An arginine projects from a loop of the target, a bacterial DUF3052 domain-containing protein, offering a positive charge and a long side chain for a binder to lie against. Nearby are a strand with exposed backbone and a second loop bearing a methionine. A 68-residue minibinder was modelled across this site and varied one mutant at a time. All structures and binding changes came from computation, and none was measured in the lab.

Target sequence: MDPLIKKLNYKEQKLVAILGAPESFDPVVTTWRELADVDTHLKEDTRYDFLIAFARTAADIKQYASQLEGRLAEDAVFWIAYPKKSSKKYDSDISRDTGWQPIGELGMEGVRQVAIDEDWSALRFRSAKHIKSMKRDSRMALSKEGRKRTEKK

Starting binder, the first lead: GPPPLVELSYADLRALFEAFIERQARLGKIKSFRQMLKDLQAEFGVDTSGLADDPEMAAEVEAARRAQ

Computed backbone of the complex, before any changes:
């Protein structure tokens, strides 16, 4: 399997959505079509088990969040690719820390960052129900909660 | 069997790892990026796969290692 396709957590999904990809990604799409059917636009009445969307701006992320409501299968592999700060081709208001609120409003959180190439990074998102909160992690919060319970009479 | 690893958000995992790097730097114990991830996982029981291919975190570990 192509190392980048494997790096993006592709397994055996039969249908993949690849939205808004730059021309530099075309060789990867060609290779991916040997493994799965690839949609480059969302099809009517279709839920996707694997989806990667290329956002150039935070406004693109907001538009994707709206378009993707109800379009991802349960625990689908979901990536948003965005320009690196070092990219000479793309000027973007997205960073690993900024632009993600619309995805958060879908109940999803980032779980993994990878480099795609010299111009693009990608952040994988999952439903928050699969992810432990550090605020509520028993190993970090239990010492505080334990002290509070101990002080209670 | 050992308890299952806890998956954190990328933001939380990164924050934990940065604190770990800072602590290990003070102790003179900065190792390779891969070994630092293994040590983090062993100490905190967290899944570190979210950082494994993160070039920015790898660069931070390398910078700390060279400063040691």
């Amino acid at each position: 399997m192509d190392p980048l396709i494997k790096k993006l957590n592709y397994k055996e999904q039969k249908l993949v959505a690849i939205l808004g990809a730059p021309e530099s990604f075309d060789p990867v799409v060609t290779t991916w079509r040997e493994l799965a059917d690839v949609d480059t636009h969302l099809k009517e009445d279709t839920r996707y088990d694997f989806l990667i969307a290329f956002a150039r701006t935070a406004a693109d992320i907001k538009q994707y969040a709206s378009q993707l409501e109800g379009r991802l299968a349960e625990d689908a592999v979901f990536w948003i690719a965005y320009p690196k700060k070092s990219s000479k081709k793309y000027d973007s208001d997205i960073s690993r820390d900024t632009g993600w609120q619309p995805i958060g409003e879908l109940g999803m959180e980032g779980v993994r960052q990878v480099a795609i190439d010299e111009d693009w990074s990608a952040l994988r998102f999952r439903s928050a129900k699969h992810i432990k909160s550090m605020k509520r992690d028993s190993r970090m919060a239990l010492s505080k909660e334990g002290r509070k319970r101990t002080e209670k009479k | 069997g050992p308890p299952p690893l806890v998956e954190l958000s990328y933001a939380d995992l990164r924050a934990l790892f940065e604190a770990f790097i800072e602590r290990q730097a003070r102790l003179g114990k900065i190792k390779s990026f891969r070994q630092m991830l293994k040590d983090l996982q062993a100490e905190f029981g967290v899944d570190t796969s979210g950082l494994a291919d993160d070039p920015e975190m790898a660069a931070e570990v390398e910078a700390a290692r060279r400063a040691q």

## Mutant 1: Asp12 and Gly50

Asp12→Tyr/Gly50→Phe lowered predicted affinity. In the current lead, Asp12 on the binder's first helix lay against target Met134, and loop residue Gly50 made a backbone hydrogen bond with target Gln113. The mutant could not be placed reliably on the target. Either aromatic ring might have crowded the interface, but their effects could not be separated.

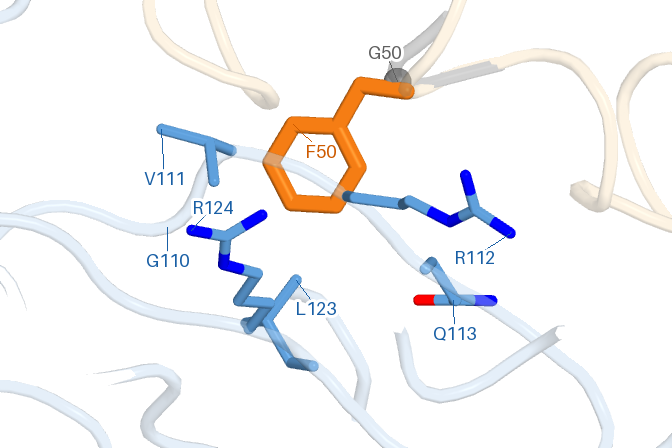
Gly50→Phe laid onto the earlier pose near target Val111, Arg112 and Gln113, with the old residue gray, the new orange and target residues blue. Each close-up shows one of several predicted models, with close polar atoms joined by dashes; a bond that most other predictions lack is treated as absent in the text.

## Mutant 2: Gly50

With Gly50→Glu alone, predicted affinity decreased. No dependable complex emerged, although an acid might seem suited to the nearby target Arg112. Glycine takes little room and allows unusual backbone angles, so any larger residue may have hindered the loop's approach to target Gln113. That would also fit the result with phenylalanine.

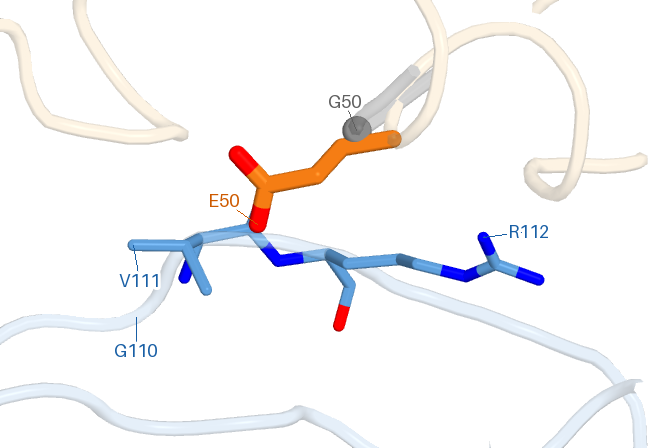
Gly50→Glu laid onto the earlier pose beside target Gly110, Val111 and Arg112.

## Mutant 3: Glu7

Glu7→Gln left predicted affinity about the same, and the current lead stayed. This binder loop residue gave up its salt bridge with target Arg126, kept its backbone hydrogen bond with Lys132 and settled against Val111. Elsewhere, binder Tyr10 and Leu16 gained contact with target Arg96 and Met140, respectively, while the Glu56 hydrogen bond to target Gln113 and the Glu60 salt bridge to target Arg96 disappeared. The charge at position 7 appeared dispensable.

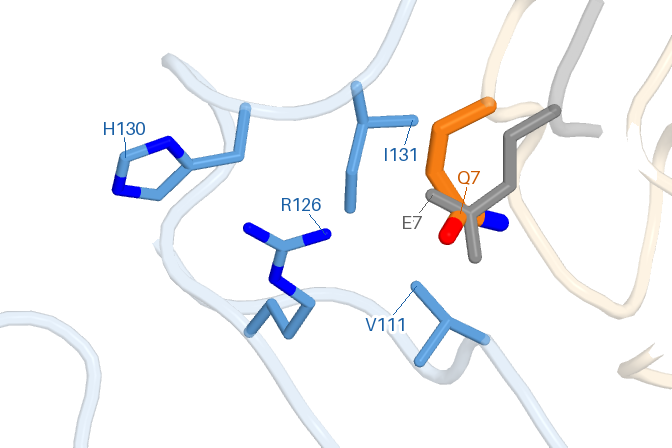
Glu7→Gln among target Val111, Arg126, His130 and Ile131.

## Mutant 4: Tyr10 and Glu56

Predicted affinity was lower for Tyr10→Phe/Glu56→Leu. Tyr10, on the first helix, had hydrogen-bonded to target Gly110 through its backbone and nestled against Val111, Gln113 and Leu123. Glu56, on the third helix, had paired with target Arg96 and hydrogen-bonded to Gln113. The mutant's pose was uncertain. Removing either the hydroxyl or the carboxylate could have left this polar patch poorly matched.

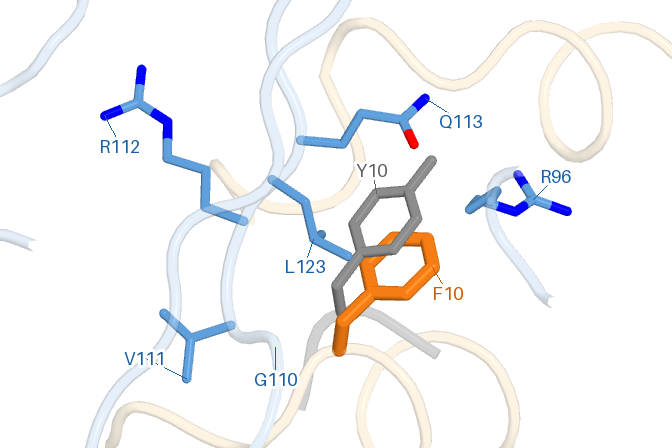
Tyr10→Phe with target Arg96, Gly110 through Gln113, and Leu123.

## Mutant 5: Glu60

The replacement Glu60→Lys decreased predicted affinity. Glu60, on the third helix, had formed a salt bridge with target Arg96, whereas the lysine mutant yielded no trustworthy pose. Repulsion between lysine and arginine was a plausible cause, since the bridge itself had vanished in mutant 3 without evident cost.

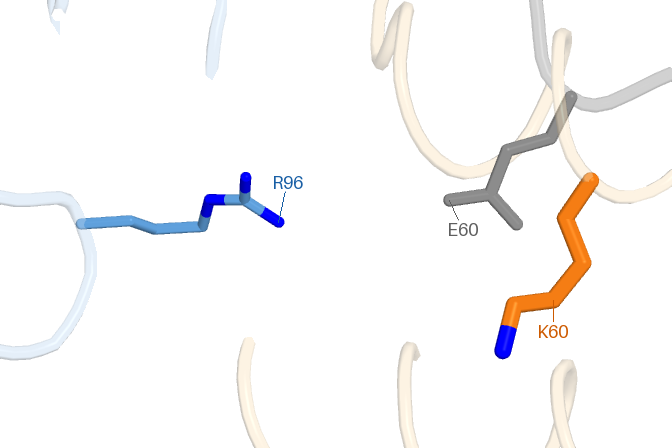
Glu60→Lys and target Arg96.

## Mutant 6: Glu7

Predicted affinity was essentially unchanged by Glu7→Ile, which was not carried forward. Isoleucine, like glutamine, lost the salt bridge with target Arg126 and preserved the backbone bond with Lys132. Binder Glu22 reached target Arg149, and the Glu56 hydrogen bond and Glu60 salt bridge again dropped out. Tolerance of both polar and nonpolar side chains suggested that position 7 worked mainly through its backbone.

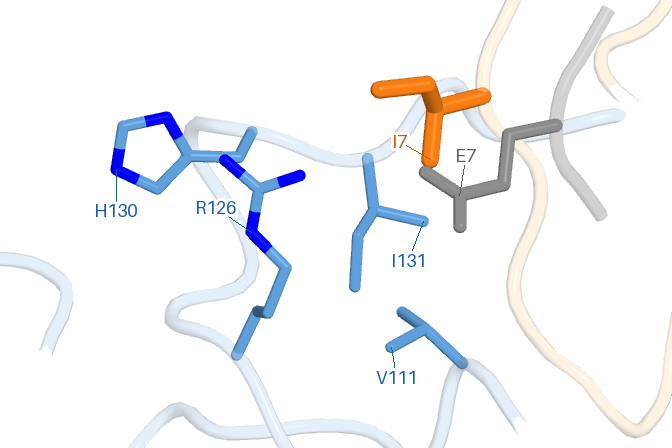
Glu7→Ile near target Val111, Arg126, His130 and Ile131.

## Mutant 7: Tyr10 and Arg14

Tyr10→Phe/Arg14→Gln had lower predicted affinity than the current lead. Arg14, a helical turn beyond Tyr10, had lain against target Arg96 despite their like charges and formed a salt bridge with Asp97. Glutamine would remove both the repulsion and the ion pair, but no reliable pose showed the balance. The missing Tyr10 hydroxyl could equally have been responsible.

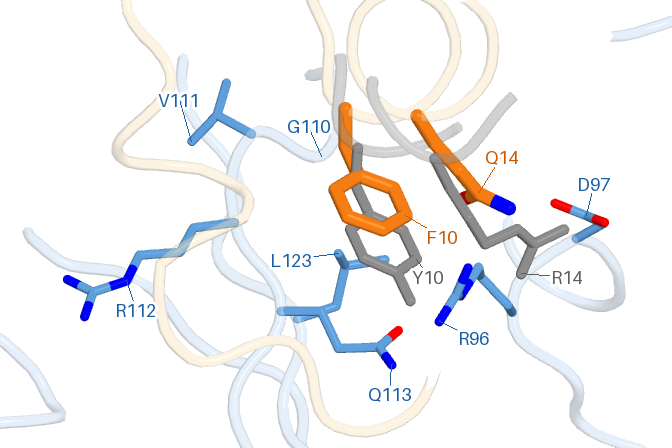
Tyr10→Phe/Arg14→Gln with target Arg96, Asp97 and Gly110 through Gln113.

## Mutant 8: Asp53 and Asp54

Predicted affinity decreased with Asp53→Ile/Asp54→His. In the loop before the third helix, Asp53 had touched target Lys7 and Val114 and formed a salt bridge with Arg112, while Asp54 only grazed Arg96 and Gln113. The mutant's placement was unresolved. Taking two acids away from a basic surface probably weakened the charge match, though neither replacement was tested alone.

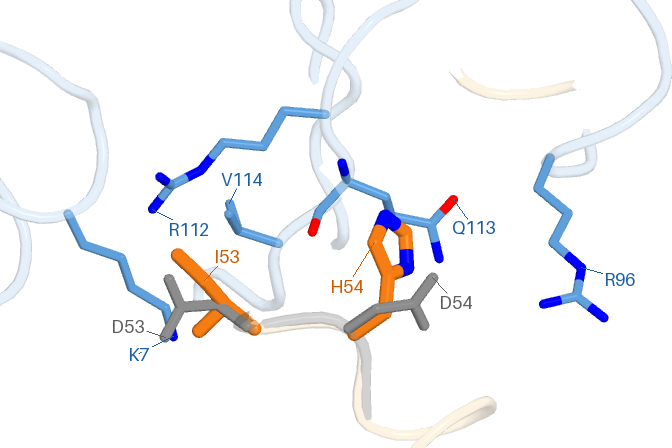
Asp53→Ile/Asp54→His laid onto the earlier pose near target Lys7, Arg96, Arg112, Gln113 and Val114.

## Mutant 9: Glu7 and Tyr10

For Glu7→Val/Tyr10→Phe, predicted affinity was lower. Without a credible pose, the fate of the backbone bonds to target Lys132 and Gly110 was unknown. Position 7 had tolerated the similar isoleucine, and every mutant containing Phe10 had lost predicted affinity. Suspicion therefore fell on removal of the tyrosine hydroxyl, although that change was never isolated.

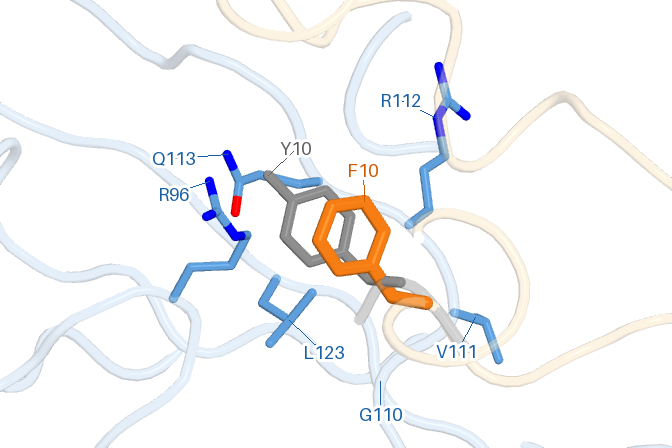
Tyr10→Phe beside target Arg96, Val111, Gln113 and Leu123.

## Mutant 10: Leu8 and Ser49

Leu8→Ile/Ser49→Asp made little difference to predicted affinity and was set aside. Both positions lay in binder loops. Ile8 kept leucine's contact with target Met134 and added Lys132, while Asp49 turned a glancing contact with Arg112 into a salt bridge.

Binder Asp53 lost its own bridge to Arg112, instead pairing with target Lys7 and hydrogen-bonding to the Ala115 backbone, and Asp54 paired with Arg96. Binder Pro55 left Ala115, and Glu56 lost its bond to Gln113. The gains and losses seemed to cancel.

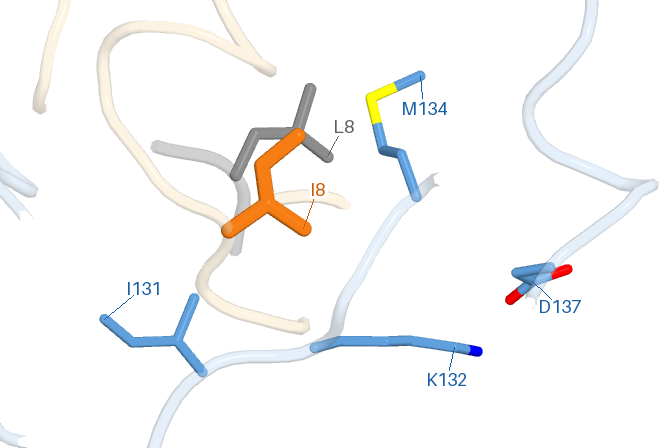
Leu8→Ile with target Ile131, Lys132, Met134 and Asp137.

## Mutant 11: Pro3 and Phe33

Pro3→Ala/Phe33→His increased predicted affinity and became the current lead. Neither position, one in the opening loop and one on the second helix, contacted the target consistently before or after. Binder Tyr10 gained contact with target Arg96, but it had also done so in mutant 3 without benefit, so the contacts did not explain the improvement.

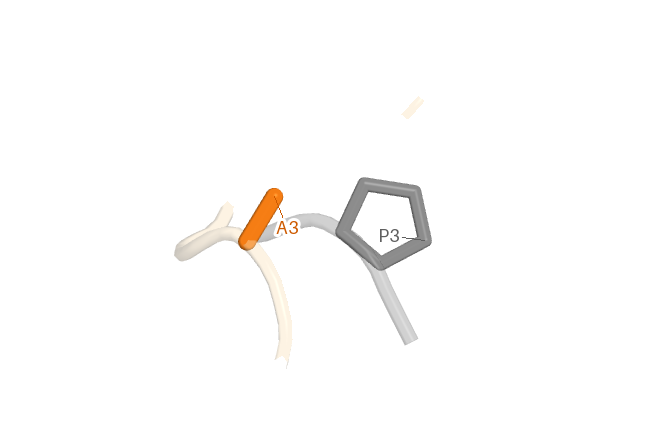
Pro3→Ala, with no target residue close enough to be drawn.

## Mutant 12: Ser9

With Ser9→Thr, predicted affinity held about level, and the current lead was retained. Just before the first helix, threonine kept serine's contact with target Glu109 and added Ile131, consistent with its extra methyl group. Binder Ala15 met target Gly146 and Glu18 hydrogen-bonded to target Thr150, while Tyr10 lost contact with Arg96.

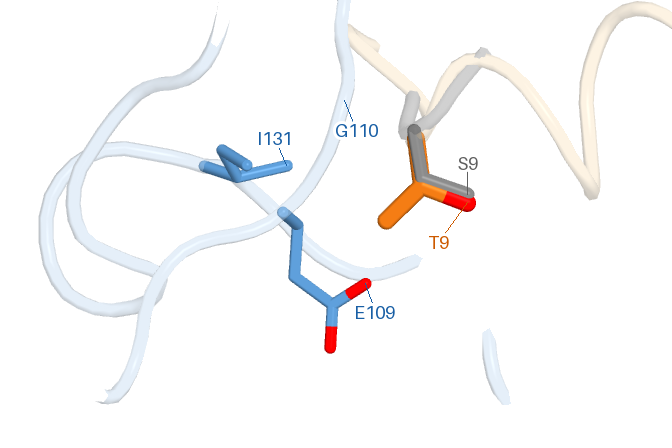
Ser9→Thr beside target Glu109, Gly110 and Ile131.

## Mutant 13: Arg14

Arg14→His sharply decreased predicted affinity. Arginine had rested against target Arg96 and paired with Asp97, and the mutant had no convincing pose. Histidine is shorter and mostly neutral, so it probably could not reproduce those interactions. The arginine was apparently worth having despite the like charge beside it.

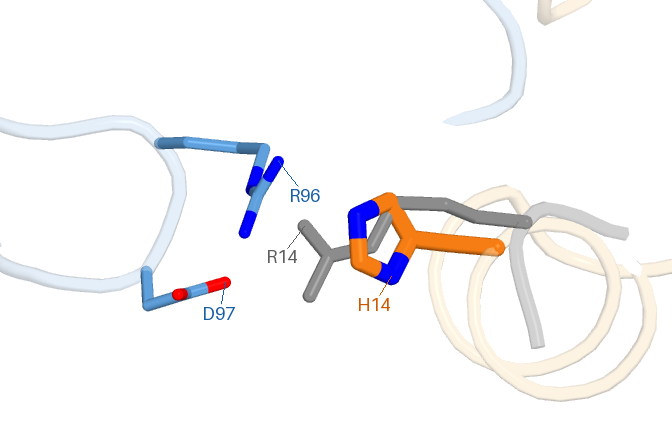
Arg14→His facing target Arg96 and Asp97.

## Mutant 14: Tyr10 and Met57

Predicted affinity was far lower with Tyr10→Lys/Met57→Phe. In the current lead, Tyr10 lay against target Arg96, Gly110 through Gln113, and Leu123, with hydrogen bonds to Gly110 and Gln113. Met57, on the third helix, only brushed Arg96. The complex could not be modelled reliably. Swapping a broad ring for a positive charge between arginines seemed the likelier cause, though Phe57 may have contributed.

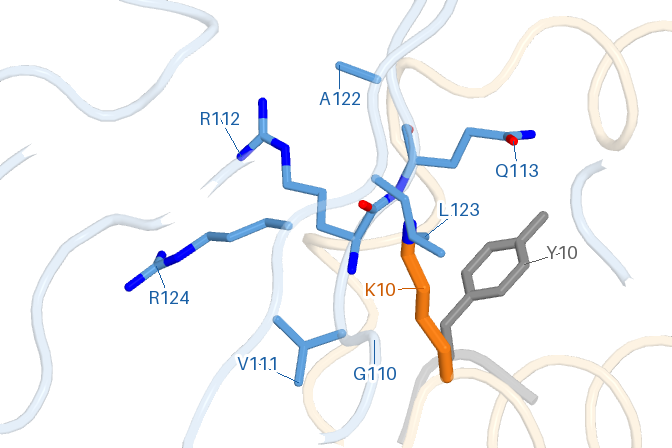
Tyr10→Lys laid onto the earlier pose near target Gly110 through Gln113 and Ala122 through Arg124.

## Mutant 15: Ala15 and Phe44

Ala15→Arg/Phe44→Ser gave higher predicted affinity, and both replacements were carried forward. On the first helix, Ala15 had skimmed target Ser143 and Arg147, whereas Arg15 found no lasting partner. On the second, Phe44 had leaned on target Arg139 and Leu142, but serine only grazed Arg139. Binder Ala19 also lost contact with Leu142. These losses did not explain the gain, but suggested that this packing was dispensable.

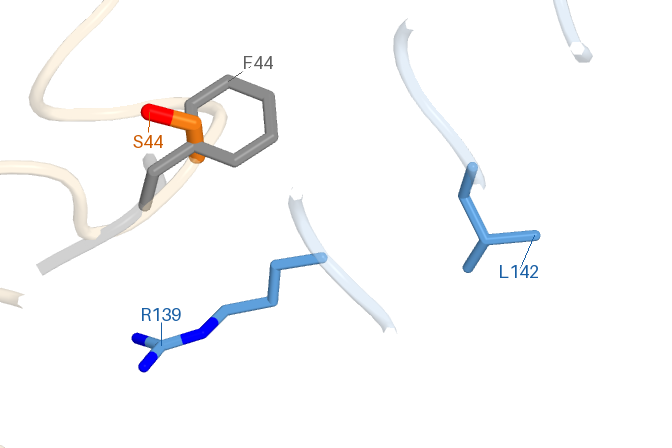
Phe44→Ser near target Arg139 and Leu142.

## Mutant 16: Arg14

When Arg14→His was made in the new lead, predicted affinity was again far lower. Arg14 had still been lying against target Arg96 and pairing with Asp97, and histidine again left the pose undetermined. The same result in a second background strengthened the case for a long, positive side chain here.

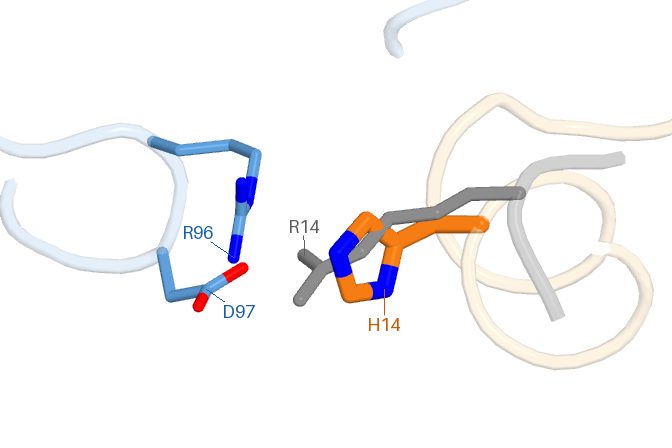
Arg14→His with target Arg96 and Asp97.

## Mutant 17: Ala52

Predicted affinity increased with Ala52→Glu, making this mutant the current lead. Neither residue at this loop position held a persistent target contact. Extra negative charge may have suited the basic surface from a distance, but no direct interaction accounted for the result.

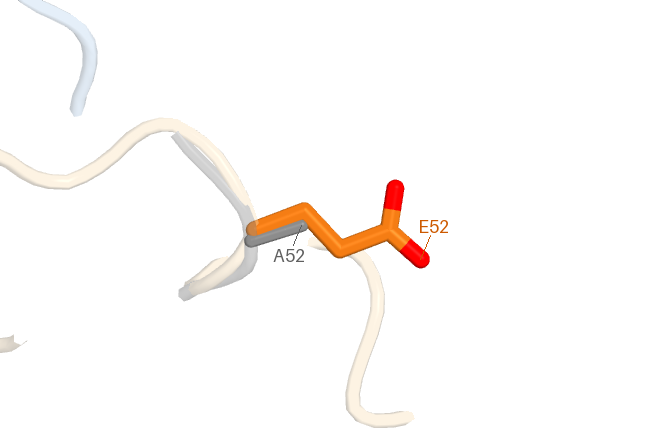
Ala52→Glu, with no target residue near enough to be shown.

## Mutant 18: Glu60

Glu60→Ile produced higher predicted affinity and was kept. The salt bridge with target Arg96 disappeared, isoleucine found no regular partner, and the binder shifted. Binder Glu7 and Asp47 gained salt bridges with target Arg112, and Asp47 added a backbone hydrogen bond to it. Tyr10 lost its packing against Gly110 and Leu123 and its hydrogen bond to Gln113.

The benefit may have come from the new engagement of Arg112. Together with the lysine result, this suggested that position 60 could do without an acid but was ill suited to a positive charge.

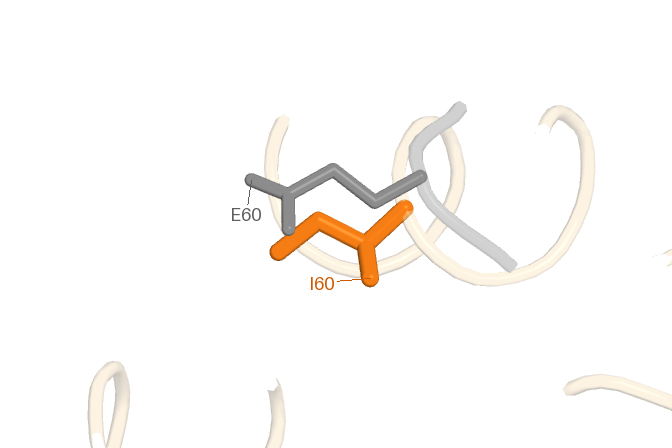
Glu60→Ile, with the old binder laid onto the new pose and no target residue close enough to be drawn.

## The resulting design

Mutant 18 was the best design overall, with a confidently modelled interface and far higher predicted affinity than the start. It carried Pro3→Ala/Ala15→Arg/Phe33→His/Phe44→Ser/Ala52→Glu/Glu60→Ile. None of these new side chains made a firm target contact when introduced, so their benefits were probably indirect.

Final sequence: GPAPLVELSYADLRRLFEAFIERQARLGKIKSHRQMLKDLQAESGVDTSGLEDDPEMAAIVEAARRAQ

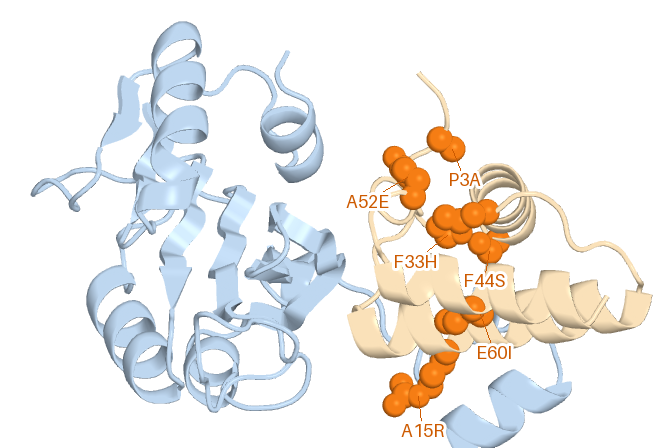
The final complex, with the target pale blue, the binder pale orange and side chains that differ from the start as orange spheres.

## What this target wants

The predictions favored a binder held by backbone hydrogen bonds from position 7 to target Lys132 and from position 10 to Gly110. Tyrosine was the preferred residue at 10, lying against target Arg96 and Val111 through Gln113, though it was only ever replaced alongside another residue. Glycine was favored at 50 and arginine at 14, even though Arg14's bridge to Asp97 was absent from the final pose.

Acids suited the target's arginines, with binder Glu7 and Asp47 meeting Arg112, Glu7 also reaching Arg126, and Glu56 meeting Arg96. Nonpolar binder residues Val6, Leu8, Leu16 and Val46 covered the patch around target Met134, Met140 and Leu142. Positions 7, 8, 9 and 49 tolerated some variation, and additional salt bridges did not guarantee higher predicted affinity.

The predictions argued against histidine at 14, glutamate or probably other large residues at 50, and lysine at 60, where neutral isoleucine was favored. Less certainly, they also discouraged replacing Tyr10 or removing the acids at 53 and 54 together.